Interviewer: The target is a DUF86 domain-containing protein from Geminicoccus: MTAPRDITIWLQDIQDATNEALHFLGAVDLEHYLSDRMRCLAVERLLLLIGDAALKAGQQDPAAMETLRDLPKIVALRNRIANGYWLTDHHLVHGLAERVLPDLLTDLQRLLERIDAGRAESRYEAGETQPD

The starting binder is a nanobody: QVQLQESGGGLVQPGGSLRLSCAASGDISNIKRVGWYRQAPGHQRELVAVKIGRGFTNYTESVKGRFTISRDNARKMVYLQMNSLKPEDTAVYYCNALEYVSPPSSGDGSSYWGQGTQVTVSS

Backbone model:
């Protein structure tokens, strides 16, 4: 591996995968979701991506990741999917994902905004960026 | 237990606007997903708009930029603002809410539907 990835790249990956999962979940009602195996598997794949990116981001900045209060629930759901592929309960996945992912998306946006504000403040104090 | 009642449908000319309202009664504290669906004669019911929590909204492609879903938890209301209406928007519009149980049960909670409100767009 080369230099460590910027944590905001991991957070943006989580945000993008979360948005995409919510699009698949929200495009149909529950009955149609449960009958659409490709959609179910796409959501589950995205949850695996979210969980993996969250673990990597947590290695870089555990304190920042603690502000994502629902993230442990997503990691737990990811582990359940990884361990029970042929027995995956699509009802359970749908309900937990819709319960948790929208709030995660909101918390991610707030975290990214705080990181950006902190970096802009540091540049200002070092004389790199001047407010108008 | 939640009950939903739509209102605001009617007859409108192409290019016109309507605002659909959906009044919820009962305990809405576990409702994370609200949506609007529509069904035209001879067609399957299709999603129009969905709002999941505070961070996610989505629309079927044919209504993007014209329709806006919103939710007012204090008034227990869900709205669908429909602008630039077209004849192909003619349908019965249904409000939908999905309640999640914690911990999860054998079902994913309860899905609640209104009775529908007719929207007719014709010249």
């Amino acid at each position: 591996m080369t230099a460590p990835r910027d944590i905001t790249i991991w957070l943006q990956d989580i945000q993008d995968a979360t948005n995409e999962a919510l699009h698949f979940l929200g495009a149909v009602d529950l009955e149609h979701y449960l009958s659409d195996r490709m959609r179910c598997l796409a959501v589950e794949r995205l949850l695996l991506l979210i969980g993996d990116a969250a673990l990597k981001a947590g290695q870089q900045d555990p304190a920042a990741m603690e502000t994502l209060r629902d993230l442990p629930k997503i990691v737990a759901l990811r582990n359940r999917i990884a361990n029970g592929y042929w027995l995956t309960d699509h009802h359970l996945v749908h309900g937990l994902a819709e319960r948790v992912l929208p709030d995660l998306l909101t918390d991610l946006q707030r975290l990214l905004e705080r990181i950006d504000a902190g970096r802009a403040e540091s540049r200002y104090e070092a004389g790199e960026t001047q407010p108008d | 237990q939640v009950q939903l009642q739509e209102s605001g449908g009617g007859l409108v000319q192409p290019g016109g606007s309507l605002r659909l309202s959906c009044a919820a009664s009962g305990d809405i504290s576990n409702i994370k997903r609200v949506g609007w669906y529509r069904q035209a004669p001879g067609h399957q019911r299709e999603l129009v708009a969905v709002k999941i929590g505070r961070g996610f909204t989505n629309y079927t492609e044919s209504v993007k930029g014209r329709f806006t879903i919103s939710r007012d938890n204090a008034r227990k209301m869900v709205y669908l603002q429909m602008n630039s209406l077209k004849p192909e928007d003619t349908a019965v519009y249904y409000c939908n809410a999905l309640e999640y149980v914690s911990p999860p049960s054998s079902g994913d909670g309860s899905s609640y539907w209104g009775q529908g409100t007719q929207v007719t767009v014709s010249s």

Where does it sit?

Designer: Against a mostly helical surface, spanning target Asn19 to Leu30 and His91 to Thr106. In CDR1, Arg33 forms a salt bridge with target Glu98. CDR2 lies against target Leu22, His23, Gly26 and Pro102, CDR3 reaches the helix around target Gly95, and the framework meets target Ala27 and Asp29. Numbering is sequential along each chain, not an antibody scheme. All structures and binding effects here are computed, not measured.

Interviewer: In the first trial, does binding survive serine in place of the binder's Gly55?

Designer: Yes, and it is predicted to improve. This CDR2 glycine only grazes the target, whereas serine hydrogen-bonds to target Thr106 and the backbone of Pro102. A small hydroxyl seems well suited to these polar partners. Ser55 joins the baseline, the best design so far.

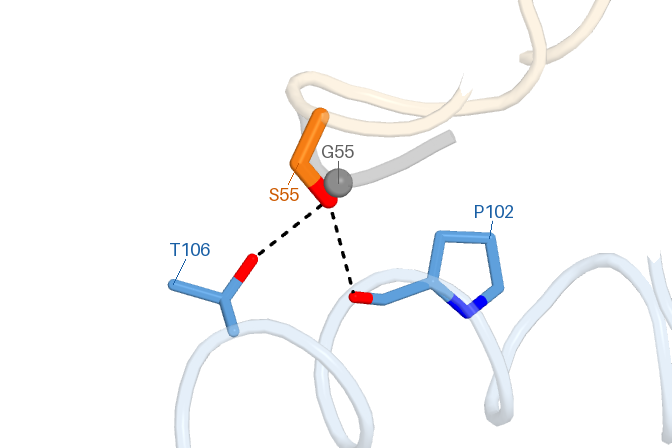
Serine (orange) in place of Gly55 (gray), with target Pro102 and Thr106 (blue). Throughout, dashed lines are the polar contacts of just the one model drawn; the text goes by what most predictions agree on, which may be fewer bonds.

Interviewer: What does glutamate in place of Leu98 do to affinity?

Designer: It sharply reduces predicted affinity. The binder's Leu98, in CDR3, rests against target Leu30, and the variant has no reliable placement. Glutamate probably spoils that hydrophobic contact and may repel the target's Glu98.

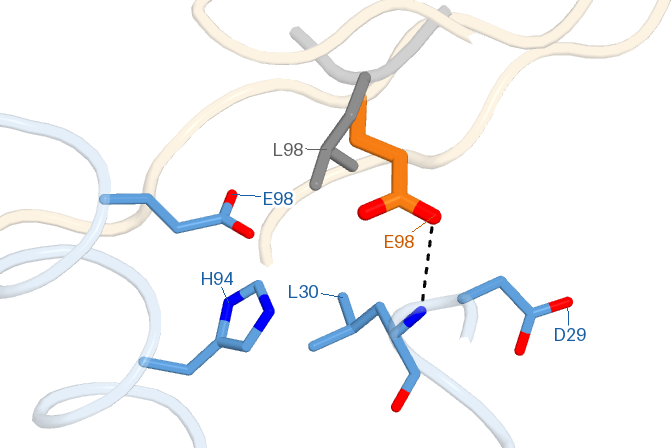
Glutamate in place of Leu98, with target Asp29, Leu30, His94 and Glu98.

Interviewer: Does asparagine in place of Phe56 weaken or strengthen the grip?

Designer: It greatly weakens the modelled grip. The CDR2 ring covers target Leu22 and His23, and without it the docking becomes uncertain. A small polar amide presumably cannot replace that broad nonpolar surface.

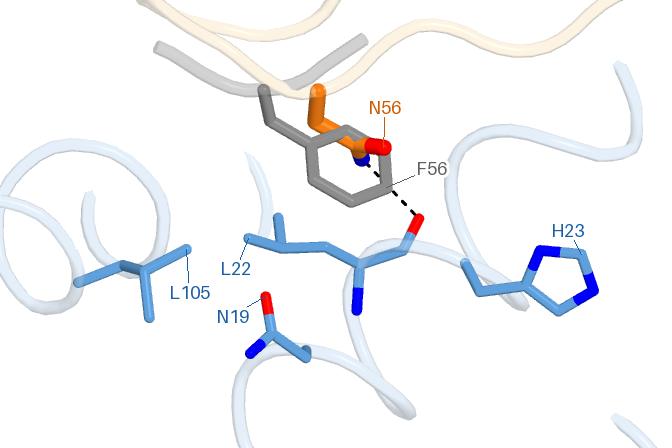
Asparagine in place of Phe56, with target Asn19, Leu22, His23 and Leu105.

Interviewer: Is tyrosine in place of Leu98 an improvement?

Designer: No, a large predicted regression, with no dependable pose. Tyrosine offers a nonpolar surface, but its long, rigid ring may not fit where leucine meets target Leu30.

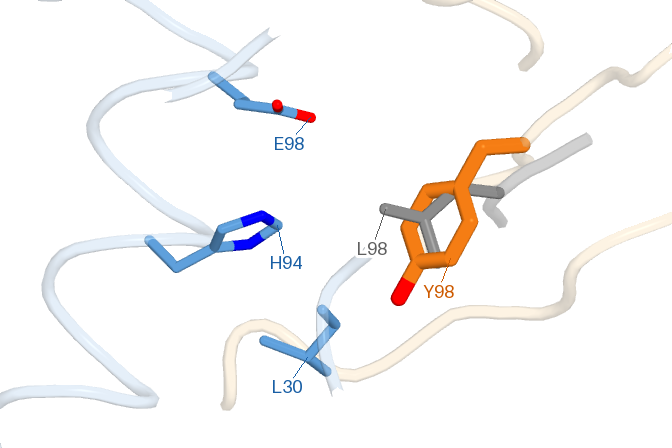
Tyrosine in place of Leu98, with target Leu30, His94 and Glu98.

Interviewer: What is expected from lysine in place of Leu98, arginine in place of Ser105 and histidine in place of Gly107, all in CDR3?

Designer: Binding is likely much impaired, and the pose is unresolved. In the baseline, Leu98 touches target Leu30, Ser105 brushes target Leu92, and the Gly107 backbone hydrogen-bonds to target His91. A charge at binder position 98 is a plausible culprit, but this trial cannot separate the mutations.

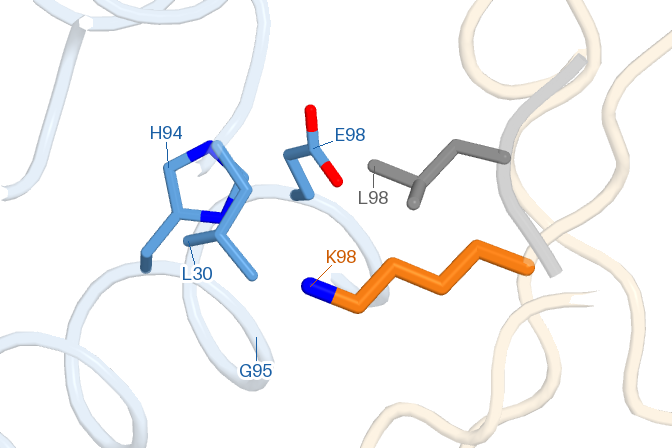
Lysine in place of Leu98, with target Leu30, His94, Gly95 and Glu98.

Interviewer: With serine in place of Phe56, does the binder hold on as well as before?

Designer: No, it is predicted to hold less well. The drop is milder than with asparagine, though the placement is again uncertain. Both results suggest that target Leu22 and His23 prefer a large nonpolar partner.

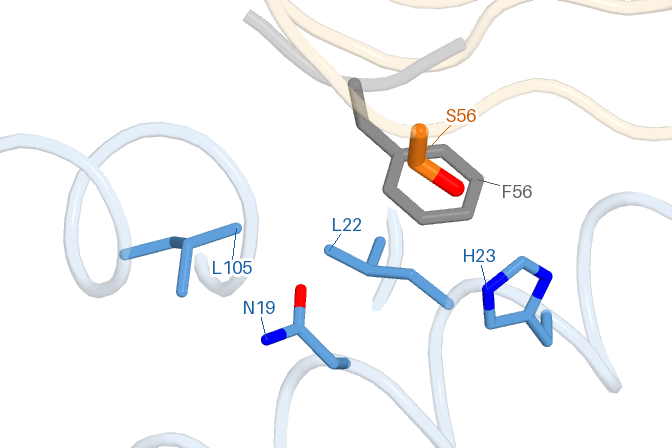
Serine in place of Phe56, with target Asn19, Leu22, His23 and Leu105.

Interviewer: Does binding survive intact with leucine in place of Ile52?

Designer: No, predicted binding weakens severely. Ile52, in CDR2, nestles against target Leu22, Glu98 and Pro102, while the variant finds no convincing pose. The two side chains match in size and are both hydrophobic, so the position of the branch probably matters.

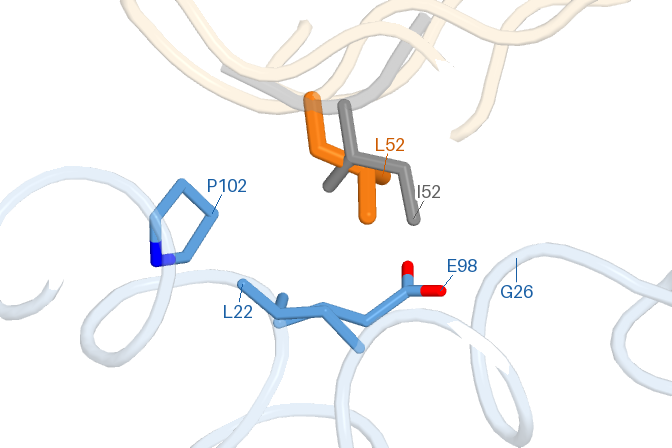
Leucine in place of Ile52, with target Leu22, Gly26, Glu98 and Pro102.

Interviewer: What does histidine in place of Val50 do to affinity?

Designer: It lowers computed affinity steeply and leaves the docking in doubt. Val50, in CDR2, sits on target Gly26, whose lack of a side chain allows a close approach. A larger, polar ring may hold the surfaces apart.

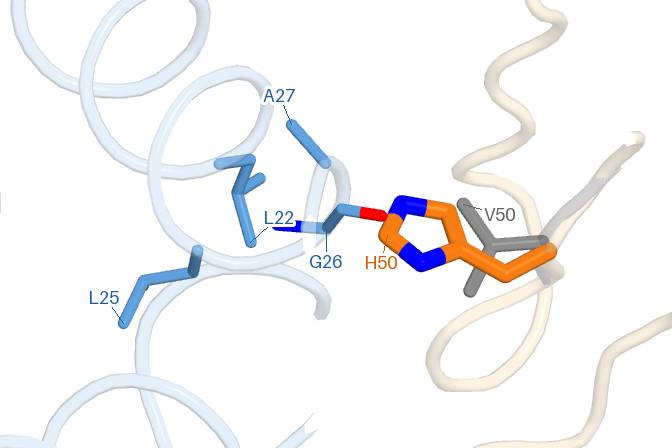
Histidine in place of Val50, laid onto the baseline pose, with target Leu22, Leu25, Gly26 and Ala27.

Interviewer: Does leucine in place of Asn58 loosen or tighten the grip?

Designer: It loosens the predicted grip considerably. Asn58, in CDR2, lies against target His23, and the variant cannot be placed reliably. An amide can hydrogen-bond to histidine while leucine cannot, which may be part of the reason.

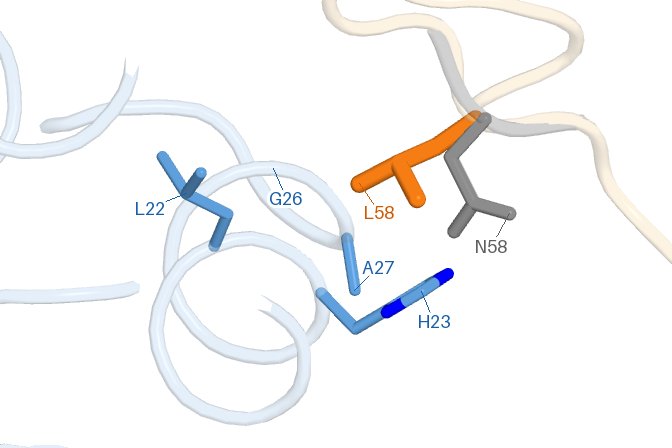
Leucine in place of Asn58, laid onto the baseline pose, with target Leu22, His23, Gly26 and Ala27.

Interviewer: Does alanine in place of Val101 improve binding?

Designer: Yes, it is a predicted improvement. Valine hardly reaches target Arg99, whereas the alanine backbone hydrogen-bonds to it. The smaller side chain may let CDR3 resettle: among other shifts, Ser106 gains a hydrogen bond to target Asp89, and Gly107 loses its bond to target His91. Ala101 is carried forward.

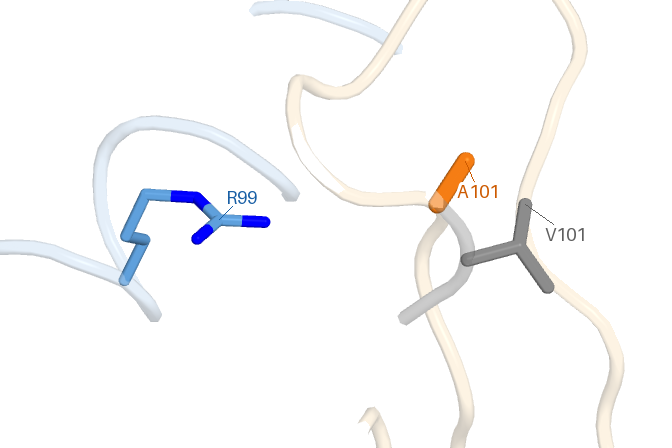
Alanine in place of Val101, with target Arg99.

Interviewer: What is the outlook for arginine in place of Ser55, leucine in place of Tyr100 and alanine in place of Gly107?

Designer: Binding is expected to fall far below the baseline, with no trustworthy pose. The mutations remove the serine that bonds to target Pro102 and Thr106, and the CDR3 tyrosine that contacts target His91 and Gly95 and bonds to His94. Replacing glycine may also restrict the loop. Any of these could contribute.

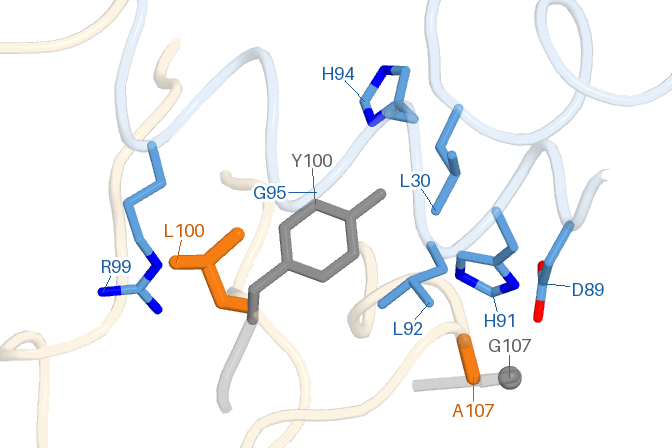
Leucine in place of Tyr100 and alanine in place of Gly107, laid onto the baseline pose, with target residues including His91, His94 and Gly95.

Interviewer: With phenylalanine in place of Ile31, does the binder hold on as well?

Designer: Yes, and even better in the prediction. Neither residue makes a lasting target contact, so the effect looks indirect, perhaps a shift in CDR1. Neighbouring Lys32 gains a salt bridge to target Glu98 and a hydrogen bond to the target Gly95 backbone, while Tyr100 loses contact with target His91, His94 and Gly95. Phe31 enters the baseline.

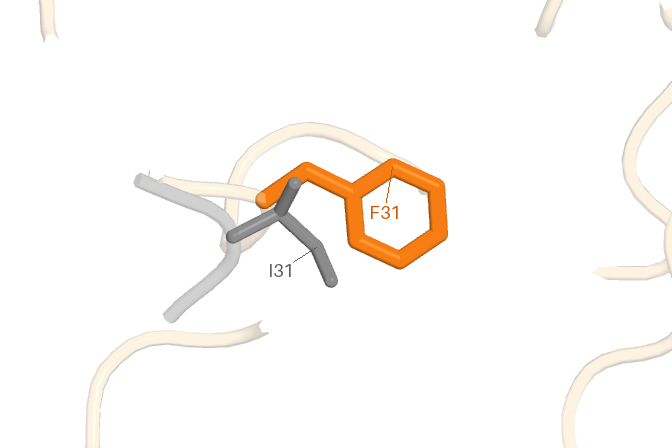
Phenylalanine in place of Ile31, with no target residue near enough to draw.

Interviewer: Does binding survive arginine in place of Lys32, lysine in place of Gly53 and isoleucine in place of Leu98?

Designer: Yes, and modelled binding improves. Gly53, in CDR2, only skims target Pro102. Lysine lies along target Arg99 and Pro102, hydrogen-bonds to the Arg99 backbone and pairs its charge with target Asp103. Arg32 keeps the bridge to target Glu98 but loses the Gly95 bond, and Ile98 still meets target Leu30. The binder's Asp108 loses both a bond to target His91 and an unfavorable approach to Glu98. Lys53 looks useful, but the credit cannot be divided here. All three mutations are kept.

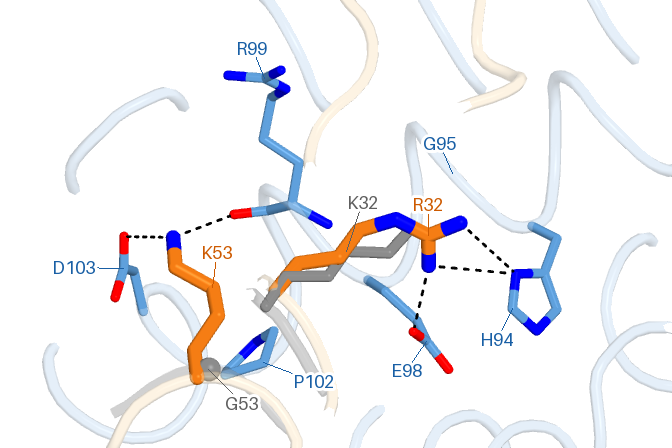
Arginine in place of Lys32 and lysine in place of Gly53, with target residues including Glu98, Arg99, Pro102 and Asp103.

Interviewer: What happens to affinity with tyrosine in place of Arg32, leucine in place of Gly107 and asparagine in place of Gly109?

Designer: Predicted affinity drops heavily, and no clear pose emerges. Tyrosine cannot form arginine's salt bridge to target Glu98. The two CDR3 glycines make little or no contact, but may permit turns that other residues resist, so the cause stays open.

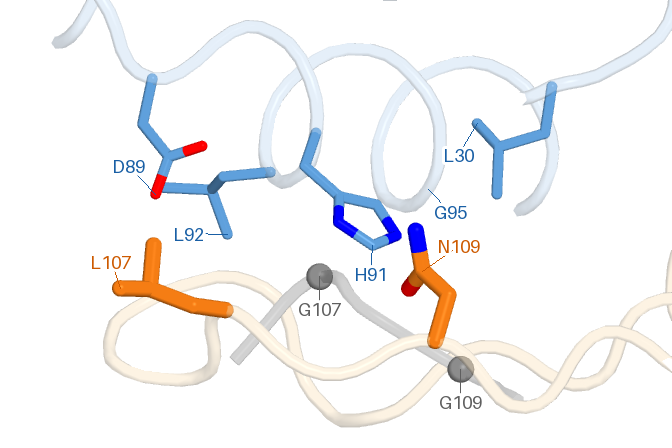
Leucine in place of Gly107 and asparagine in place of Gly109, laid onto the baseline pose, with target residues including His91, Leu92 and Gly95.

Interviewer: Does asparagine in place of Arg33 weaken or strengthen the grip?

Designer: It weakens the computed grip drastically, leaving the placement unsettled. Arg33 ties the two sides of the site together, hydrogen-bonding to the backbone of target Leu25 and Val28 while pairing with Glu98. Asparagine is uncharged and probably too short to span them.

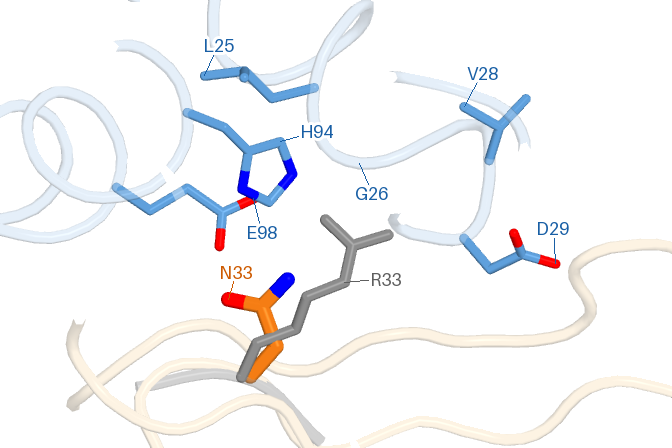
Asparagine in place of Arg33, laid onto the baseline pose, with target residues including Leu25, Val28 and Glu98.

Interviewer: On the present baseline, is leucine in place of Ile52 an improvement?

Designer: No, it is again a large predicted regression without a reliable pose. Isoleucine still touches target Glu98 and Pro102, and the apparent need for its shape persists despite the intervening mutations.

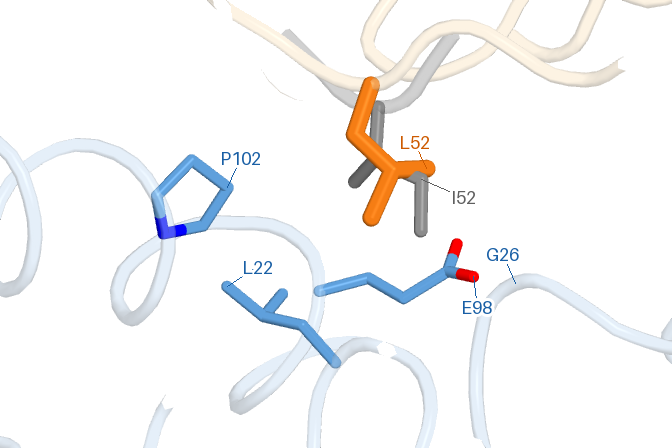
Leucine in place of Ile52, with target Leu22, Gly26, Glu98 and Pro102.

Interviewer: What is expected from lysine in place of Arg32?

Designer: Binding is likely impaired, so this reversal supports arginine in its own right. Both residues form a salt bridge with target Glu98, but with lysine the binder's Asp108 again comes near that glutamate. Repulsion between the two acids may explain the loss.

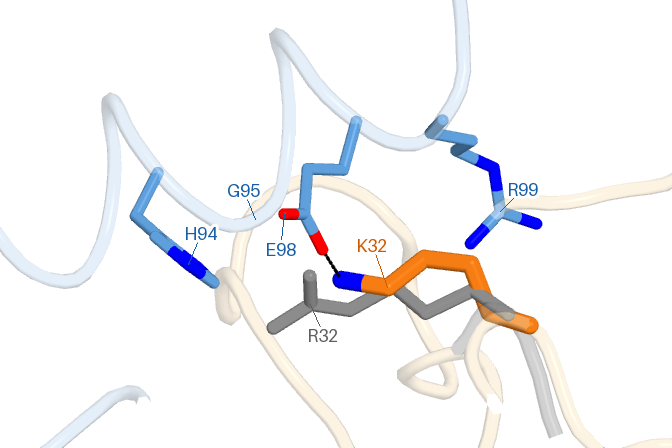
Lysine in place of Arg32, with target His94, Gly95, Glu98 and Arg99.

Interviewer: With methionine in place of Ile98, does the binder hold on as well as before?

Designer: No, it is predicted to hold less well. Methionine keeps the contact with target Leu30 and adds His94, while Asp108 gains contacts with target His94 and Gly95. Those gains do not explain the decline, though a more flexible side chain may cost more to fix in place.

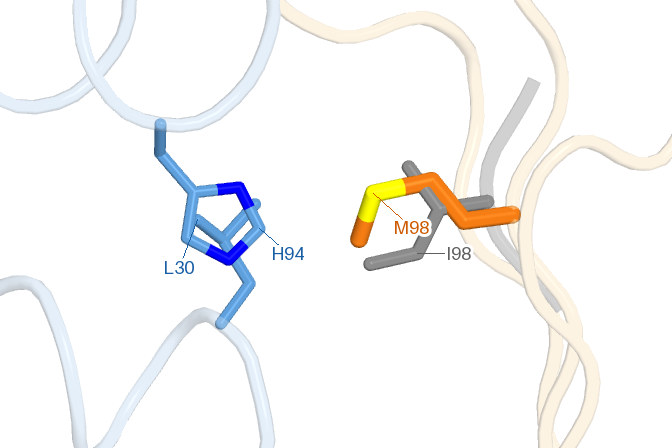
Methionine in place of Ile98, with target Leu30 and His94.

Interviewer: Which design is best overall?

Designer: The one with Phe31, Arg32, Lys53, Ser55, Ile98 and Ala101. It has a confidently modelled interface and is predicted to bind far better than the start: QVQLQESGGGLVQPGGSLRLSCAASGDISNFRRVGWYRQAPGHQRELVAVKIKRSFTNYTESVKGRFTISRDNARKMVYLQMNSLKPEDTAVYYCNAIEYASPPSSGDGSSYWGQGTQVTVSS

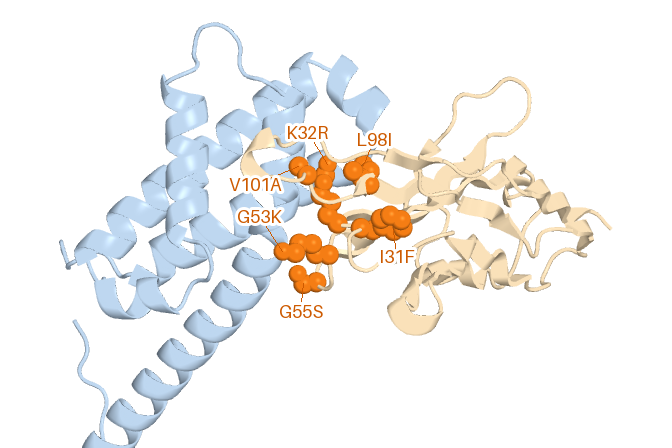
The final complex, with the target pale blue, the binder pale orange and the mutated side chains as orange spheres.

Interviewer: What does this target want from a binder?

Designer: The predictions favor positive charges facing its acids: Arg32 and Arg33 at target Glu98 and, although never tested alone, Lys53 at target Asp103. They also favor closely fitted hydrophobic residues: Val50 on target Gly26, Ile52 by target Pro102, Phe56 on target Leu22, and isoleucine or leucine at binder position 98 against target Leu30. Small polar groups suit Ser55 by target Thr106 and Asn58 by target His23, while Phe31 and Ala101 seem to help through loop shape.

They argue against extra bulk at binder position 50, altered branching at 52, small polar residues at 33 or 56, leucine at 58, and charged, aromatic or long flexible side chains at 98. Keeping Gly107 is prudent, though its replacements appear only alongside other mutations.